Engineer: The target is a carbohydrate-binding module family 13 protein from Atheliaceae, or possibly one domain of it.

Target sequence: MAEIQSGQTYKITNVKGDTIIDLSGADNKSIIGYEDHNGANQRWTFENNGSGWTIKSAGSGKYIGIEGDANDGTPLIAVDNPYVWDIWPDERDNSHFRIFAPNTSKNFDLSDHGSSTPGTKVQLWDKTPGKGQTWIIGS

Starting minibinder sequence: QRRRTPRELRRAMQQRLREYLRDFRKRAGQLVRKYRRSGRTRRARRRLIRQIRALAQDTAEDIPEDFEELEEQ

Here is the predicted structure of the unmutated complex.
């Protein structure tokens, strides 16, 4: 079973799109799927606070979060105040993870049905069987 | 975990198919709303059609793979 260690820095790879979670250098706000080029804006420090996980950019120090309510299509953005996420192994493949907004069925979703296109936005969406919502969290 | 009977496997597959269809309807609905907000131009309509076709193809490709994995569990 894969484990995430608090205080460690990882990349987050979409199982379907094969791109990684990237804080866009173009606006320093948009969370997108992009090809890995070993940028600090593509590395994320995970901290467990007992209630869940915060995910902080190694590049900017901002956190993955949202503005407003967790709905289908809510974009992930970089925020100054930590947002706490629920991270669980995927039921189908325990080496992969799903990342949920607390107390909801909304999880990280690579938009356009898990498109590999660089710049594809990452959003919240209702949990589906699709691998566009499952992630490899590793070095 | 214990093996599924053929009846249990069929029920699991039917459940997964319902989830894929529900999700397809939601994602297609989002695309239609974007089209309506864009003023329903000819360019926007072509983009909508292309996007729905891609969504349908992606869904159709995911289902056999998911069912194969489900059979192996």
């Amino acid at each position: 079973m894969a484990e995430i260690q608090s205080g460690q820095t990882y990349k987050i790879t979409n199982v379907k799109g094969d791109t990684i979670i990237d804080l866009s250098g173009a606006d320093n706000k948009s969370i997108i799927g992009y090809e890995d080029h070993n940028g600090a804006n593509q590395r994320w420090t995970f901290e467990n606070n007992g209630s869940g996980w915060t995910i902080k950019s190694a590049g900017s120090g901002k956190y993955i979060g949202i503005e407003g309510d967790a709905n289908d299509g809510t974009p992930l953005i970089a925020v100054d105040n930590p947002y706490v996420w629920d991270i669980w192994p995927d039921e189908r493949d325990n080496s992969h993870f799903r990342i949920f907004a607390p107390n909801t069925s909304k999880n990280f979703d690579l938009s356009d049905h898990g498109s590999s296109t660089p710049g594809t936005k990452v959003q919240l969406w209702d949990k589906t069987p699709g691998k566009g919502q499952t992630w490899i969290i590793g070095s | 975990q214990r093996r599924r009977t053929p009846r249990e496997l069929r029920r699991a597959m039917q459940q997964r198919l319902r989830e894929y269809l529900r999700d397809f309807r939601k994602r297609a609905g989002q695309l239609v709303r974007k089209y309506r907000r864009s003023g329903r131009t000819r360019r926007a309509r072509r983009r909508l059609i292309r996007q729905i076709r891609a969504l349908a193809q992606d869904t159709a490709e995911d289902i056999p793979e998911d069912f194969e994995e489900l059979e192996e569990q």

Analyst: Every structure here, and every gain or loss of binding, is computed rather than measured.

Engineer: In the binder, Gln30 on helix 1 rests against target Trp125, and Asp58 on helix 2 against target His113. What does Gln30Tyr/Asp58Ser do to binding?

Analyst: Predicted binding strengthens, making this the running best. Tyr30 covers target Trp125 and Gly73, while Ser58 keeps His113 and hydrogen bonds to target Lys16. Binder Lys26 slips off Trp125. The broad ring probably buries more surface, but either mutation could be responsible.

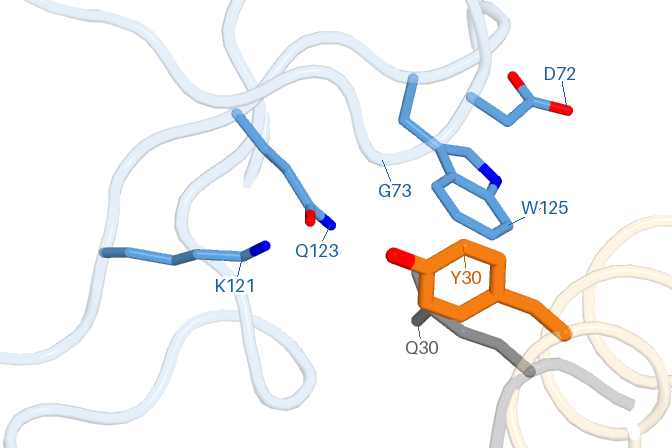
Gln30Tyr near target Gly73 and Trp125, with the old side chain gray, the new one orange and target residues blue. In every panel, a dashed line is a polar contact in that particular model; the text goes by what most predictions agree on, which may be fewer bonds.

Engineer: Binder Asp23 hydrogen bonds to target Trp125 and touches Thr128, while Tyr30 lies on Gly73 and Trp125. Would binding suffer with Asp23Tyr/Tyr30Arg?

Analyst: Yes, predicted binding would suffer badly. No reliable pose emerges, so new contacts are unknown. Tyrosine may be too bulky for the aspartate's place.

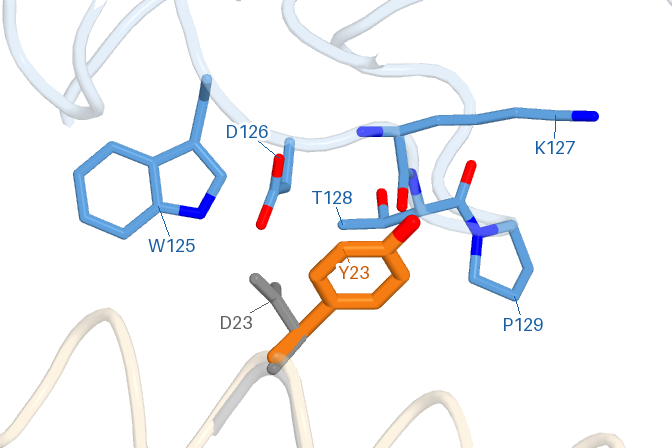
Asp23Tyr, overlaid on the earlier pose, near target Trp125 and Thr128.

Engineer: Binder Arg16 touches target Pro129 near the like-charged Arg92, Tyr30 covers Gly73 and Trp125, Gln51 grazes His113, and Glu69 pairs with Arg92 and Lys131. Does Arg16Gln/Tyr30Arg/Gln51Trp/Glu69Leu undermine the running best?

Analyst: Yes, severely, in the prediction. Gln16 only brushes target Arg92, Arg30 keeps Trp125 without Gly73, and Trp51 and Leu69 find no lasting partner. Binder Tyr20 gains a hydrogen bond to Arg92, but Asp66 loses its salt bridge there. Lost charge pairing probably contributes.

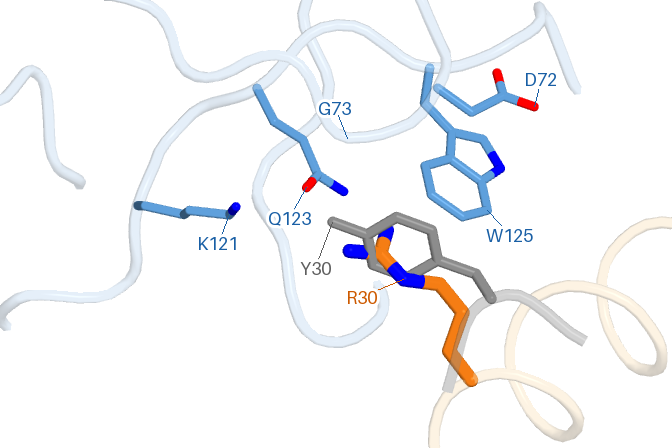
Tyr30Arg near target Gly73 and Trp125.

Engineer: Binder Glu19 lies against target Pro129, and Glu69 forms salt bridges with Arg92 and Lys131. What follows from Glu19Lys/Glu69Gln?

Analyst: Binding is predicted to weaken. Lys19 still touches target Pro129, but Gln69 loses the salt bridges and hardly reaches Arg92. Both mutations make the binder more positive, which probably suits this basic patch poorly.

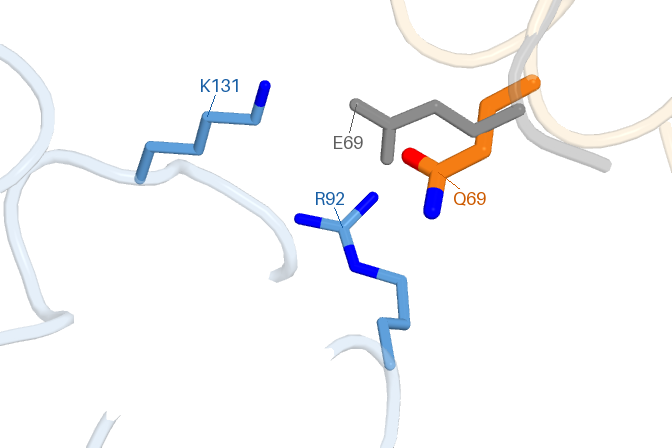
Glu69Gln near target Arg92 and Lys131.

Engineer: Binder Glu19 touches target Pro129, Arg27 pairs with Asp109 and lies on Trp125, Leu55 meets His113 through packing and a backbone hydrogen bond, and Asp62 pairs with Lys16. Would Glu19Ser/Arg27Tyr/Leu55Ile/Asp62Asn hurt binding?

Analyst: Yes, the expected loss is large, and the binder has no dependable placement. Neutral residues at 27 and 62 cannot form salt bridges, a plausible cause.

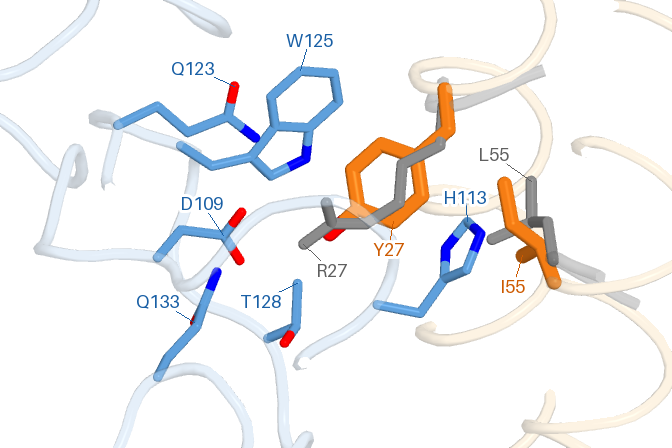
Arg27Tyr/Leu55Ile, overlaid on the earlier pose, near target Asp109, His113 and Trp125.

Engineer: Binder Tyr20 sits against target Pro129, and Asp23 contacts Trp125 and Thr128. Does Tyr20Pro/Asp23Glu compromise the running best?

Analyst: Yes, predicted binding falls sharply, with no trustworthy pose. Proline lacks the backbone NH a helix needs and may distort helix 1, so this says little about glutamate alone.

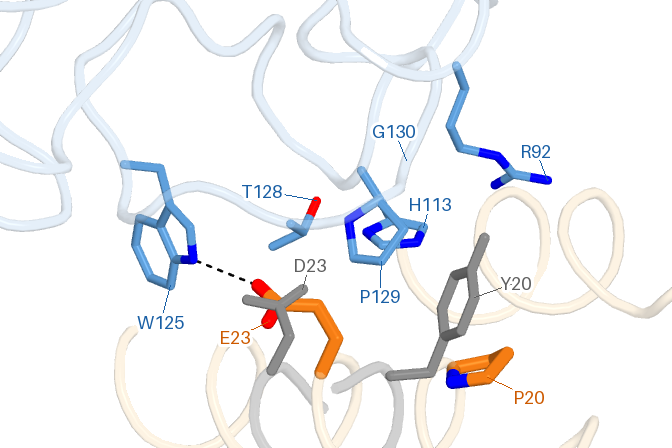
Tyr20Pro/Asp23Glu near target Trp125, Thr128 and Pro129.

Engineer: Binder Leu55 and Ser58 both touch target His113, and Ser58 hydrogen bonds to Lys16. How does Leu55Ala/Ser58Tyr affect binding?

Analyst: It becomes much weaker in the prediction, and the pose is uncertain. Alanine may leave target His113 poorly covered, while tyrosine may crowd a spot that accommodates serine.

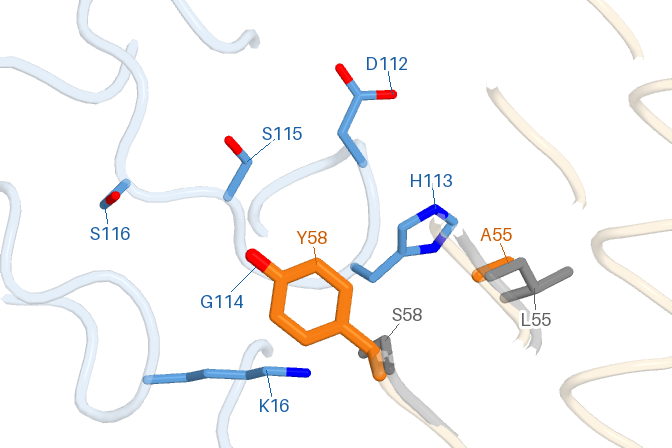
Leu55Ala/Ser58Tyr, overlaid on the earlier pose, near target Lys16 and His113.

Engineer: Binder Lys26 pairs with target Asp72 and Asp126, close to the like-charged Lys106, and Glu69 pairs with Arg92 and Lys131. Would binding suffer with Lys26Tyr/Glu69Gln?

Analyst: Yes, heavily, as modelled, leaving no convincing pose. Both positions lose their charge, and a rigid ring may fit poorly at 26. The effects cannot be separated.

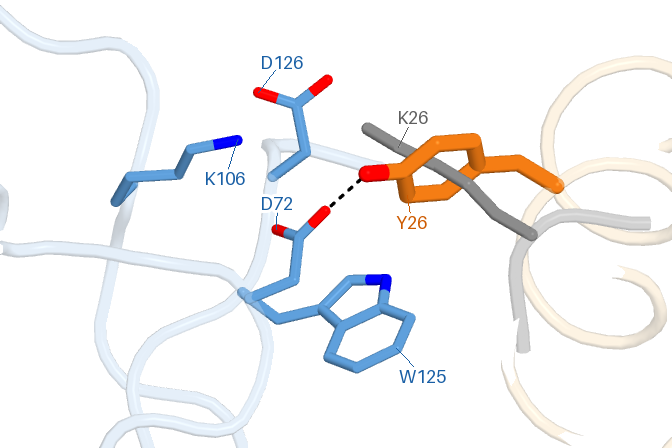
Lys26Tyr near target Asp72, Lys106 and Asp126.

Engineer: Binder Tyr20 touches target Pro129, Tyr30 covers Gly73 and Trp125, Glu65 pairs with Lys131, and Glu69 with Lys131 and Arg92. Does Tyr20Gln/Tyr30Glu/Glu65Ala/Glu69Leu erode what the running best does well?

Analyst: Yes, the computed loss is large, without a settled pose. Removing the rings and the acids facing target Lys131 probably costs both packing and attraction.

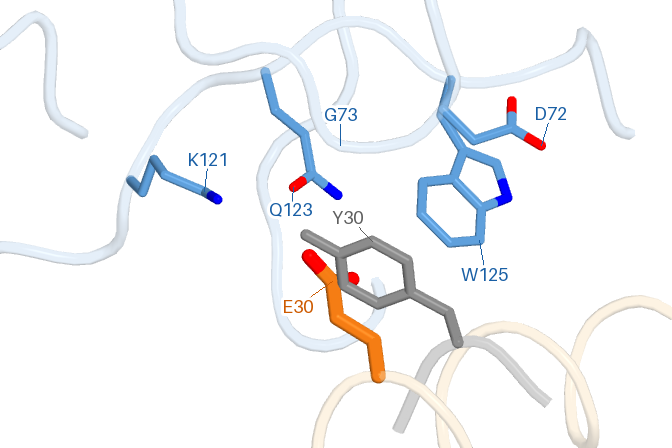
Tyr30Glu near target Asp72, Gly73 and Trp125.

Engineer: Binder Arg16 touches target Pro129 beside Arg92, Ala54 grazes His113, Leu55 rests on it, and Glu69 pairs with Arg92 and Lys131. What is the consequence of Arg16Glu/Ala54Ile/Leu55Val/Glu69Ile?

Analyst: Predicted binding is far weaker. Glu16 gains a salt bridge to target Arg92, and binder Thr59 a hydrogen bond to His113. But Val55 scarcely reaches His113, Ile54 and Ile69 hold no contact, and binder Asp66 loses Arg92. The losses apparently outweigh the new pairing.

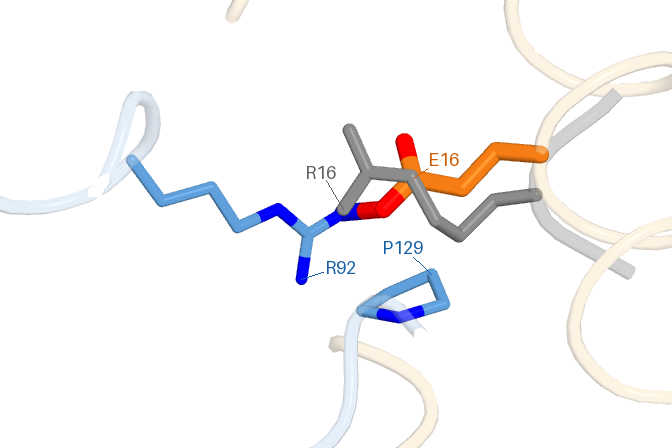
Arg16Glu near target Arg92 and Pro129.

Engineer: Binder Asp23 contacts target Trp125 and Thr128, Lys26 pairs with Asp72 and Asp126, Ala54 brushes His113, and Glu69 pairs with Arg92 and Lys131. Would Asp23Lys/Lys26Tyr/Ala54Gly/Glu69Gln harm binding?

Analyst: Yes, greatly, by prediction, and no pose is credible. Lys26Tyr/Glu69Gln already fares badly, so the added charge reversal and helix-loosening glycine cannot be judged.

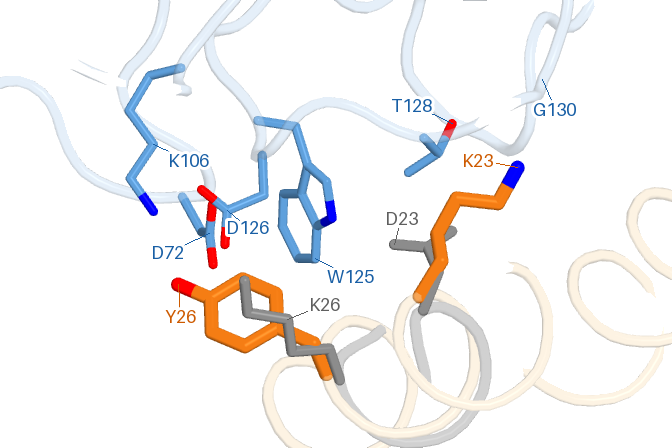
Asp23Lys/Lys26Tyr, overlaid on the earlier pose, near target Asp72, Trp125 and Asp126.

Engineer: Binder Arg27 pairs with target Asp109 and lies on Trp125, while Gln51 just reaches His113. Does Arg27Tyr/Gln51Asn undermine the running best?

Analyst: Yes, modelled binding drops steeply, with no reliable placement. Since Gln51 is peripheral, losing arginine is the likelier cause: tyrosine could cover a tryptophan but offers no positive charge to an aspartate.

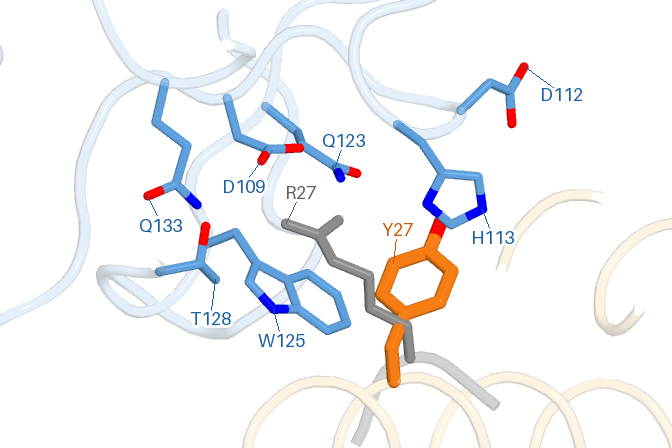
Arg27Tyr near target Asp109, His113 and Trp125.

Engineer: Binder Tyr20 touches target Pro129, Arg27 pairs with Asp109, Tyr30 covers Gly73 and Trp125, and Asp66 pairs with Arg92. What does Tyr20Ala/Arg27Gln/Tyr30Ile/Asp66Glu mean for binding?

Analyst: It is expected to be much weaker, and the pose is unresolved. Stripping helix 1 of its tyrosines and Arg27's charge probably matters more than lengthening the acid at 66.

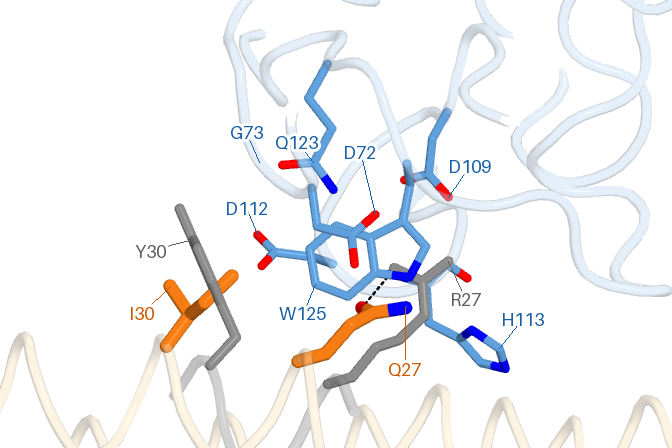
Arg27Gln/Tyr30Ile near target Gly73, Asp109 and Trp125.

Engineer: Binder Asp66, on helix 2, forms a salt bridge with target Arg92. Would binding suffer with Asp66Ser alone?

Analyst: No, predicted binding would improve, and this becomes the running best. Ser66 only skims target Arg92, so the contacts don't explain the gain. That salt bridge appears dispensable.

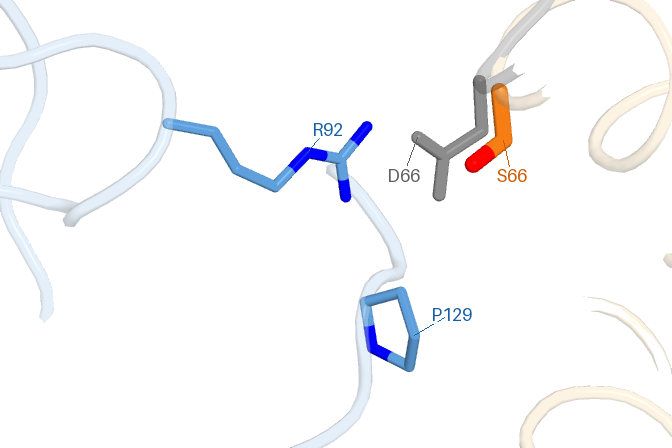
Asp66Ser near target Arg92 and Pro129.

Engineer: Binder Thr5 in a loop, Leu31 on helix 1, and Ala44 and Ala60 on helix 2 make no lasting target contact. Does Thr5Ser/Leu31Arg/Ala44Ser/Ala60Tyr set the running best back?

Analyst: Yes, the prediction is worse. Arg31 gains a salt bridge to target Asp112, while the others stay uninvolved. Contacts don't explain the decline; perhaps the binder's own helices pack less well.

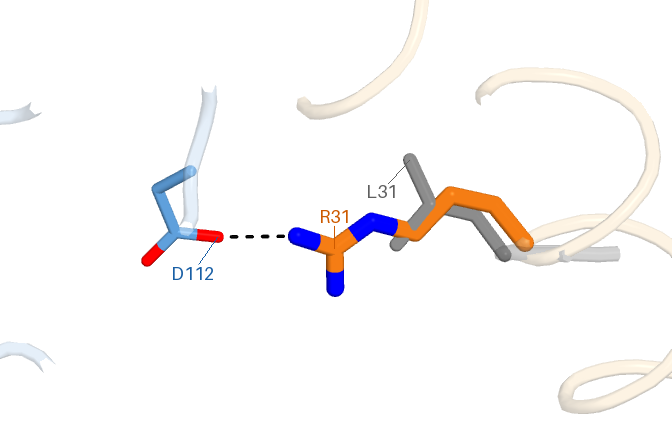
Leu31Arg near target Asp112.

Engineer: Binder Ala60 and Glu71, on helix 2, have no steady target partner. How does binding respond to Ala60Tyr/Glu71Ala?

Analyst: It is predicted to weaken. Neither new residue engages the target, and binder Arg27 loses its packing against target His113. Ala60Tyr is shared with the previous mutant, so its bulk may shift the helices, though it is never tested alone.

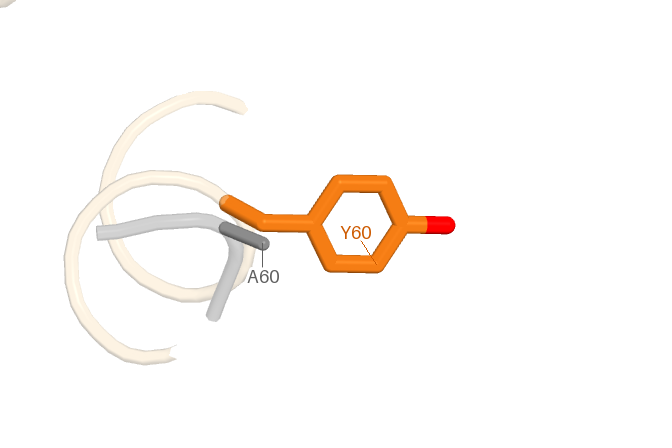
Ala60Tyr, with no target residue close enough to draw.

Engineer: Binder Arg16 and Tyr20 touch target Pro129, Arg27 pairs with Asp109 against His113 and Trp125, and Glu65 pairs with Lys131. Would Arg16Gln/Tyr20Leu/Arg27Met/Glu65Val cost binding?

Analyst: Yes, a great deal in the prediction, with no dependable pose. Methionine is long and flexible like arginine but uncharged, again suggesting that target Asp109 needs a partner, though the other mutations may contribute.

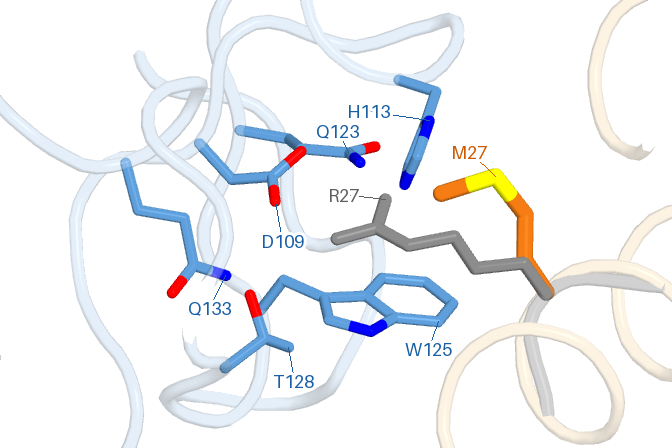
Arg27Met, overlaid on the earlier pose, near target Asp109, His113 and Trp125.

Engineer: Binder Arg16 touches target Pro129 near Arg92, Lys26 pairs with Asp72 and Asp126 near Lys106, Lys34 has no steady partner, and Thr59 grazes His113. Does Arg16Leu/Lys26Gly/Lys34Gln/Thr59Val undermine the running best?

Analyst: No, it is predicted to build on it, and becomes the running best. Leu16 keeps target Pro129, Val59 packs against His113, Gly26 only brushes Trp125, and Gln34 stays free. Binder Asp23 moves its hydrogen bond from target Trp125 to His113, and binder Gln73 bonds to Arg92's backbone. Less repulsion and better nonpolar packing may outweigh the lost salt bridges, but no mutation is isolated.

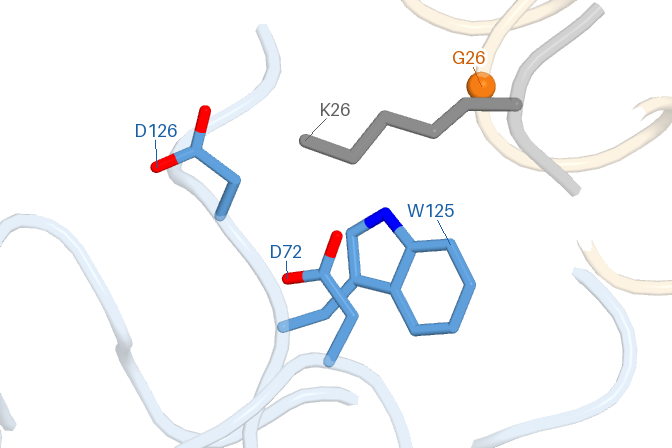
Lys26Gly near target Asp72, Trp125 and Asp126.

Engineer: Binder Glu19 now pairs with target Arg92 and touches Pro129, while Asp23 hydrogen bonds to His113 and touches Thr128. What does Glu19Tyr/Asp23Gln do to binding?

Analyst: Predicted binding becomes far weaker, with no trustworthy pose. Tyrosine cannot replace the salt bridge, and glutamine may be too long for the aspartate's hydrogen bond.

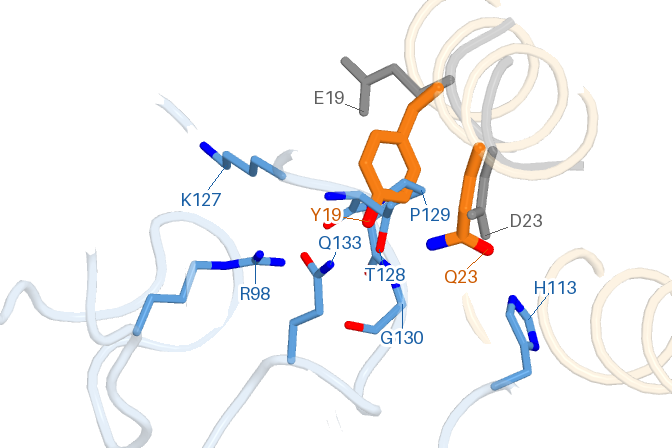
Glu19Tyr/Asp23Gln, overlaid on the earlier pose, near target His113, Thr128 and Pro129.

Engineer: Which design is best overall?

Analyst: The one carrying Arg16Leu/Lys26Gly/Gln30Tyr/Lys34Gln/Asp58Ser/Thr59Val/Asp66Ser. Its interface is modelled with confidence, and its predicted binding is far better than the starting design's.

Final sequence: QRRRTPRELRRAMQQLLREYLRDFRGRAGYLVRQYRRSGRTRRARRRLIRQIRALAQSVAEDIPESFEELEEQ

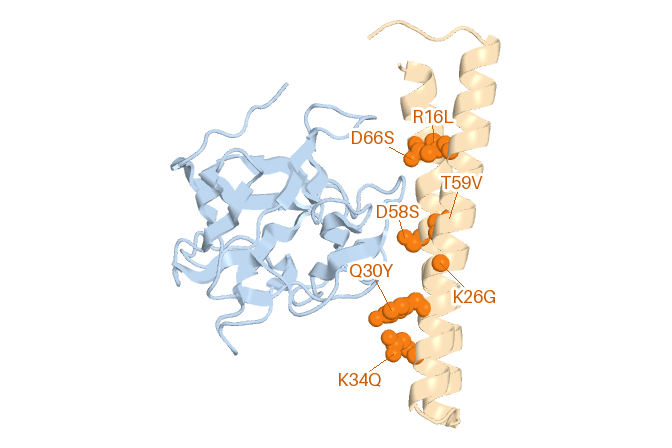
The final complex, with the target pale blue, the binder pale orange and side chains that differ from the start as orange spheres.

Engineer: What does this target want from a binder?

Analyst: On helix 1, the predictions favor Arg27 pairing with target Asp109 while lying against His113 and Trp125, an aromatic Tyr30 over Gly73 and Trp125, and a short acid, Asp23, bonding to His113. Binder Leu16, Glu19 and Tyr20 cover target Pro129, with Glu19 also pairing with Arg92.

On helix 2, they favor nonpolar Leu55 and Val59 against target His113, and a small polar Ser58 bonding to Lys16 and His113. Acids face the target's lysines: binder Asp62 meets Lys16, while Glu65 and Glu69 meet Lys131.

They disfavor mutants that replace binder Tyr20, Asp23, Arg27, Tyr30 or Leu55, neutralize Glu69, or put tyrosine at 26, 58 or 60, although these lessons all come from combined mutations. Salt bridges need individual judgment: those from binder positions 26 and 66 appear expendable, and adding one does not ensure better predicted binding.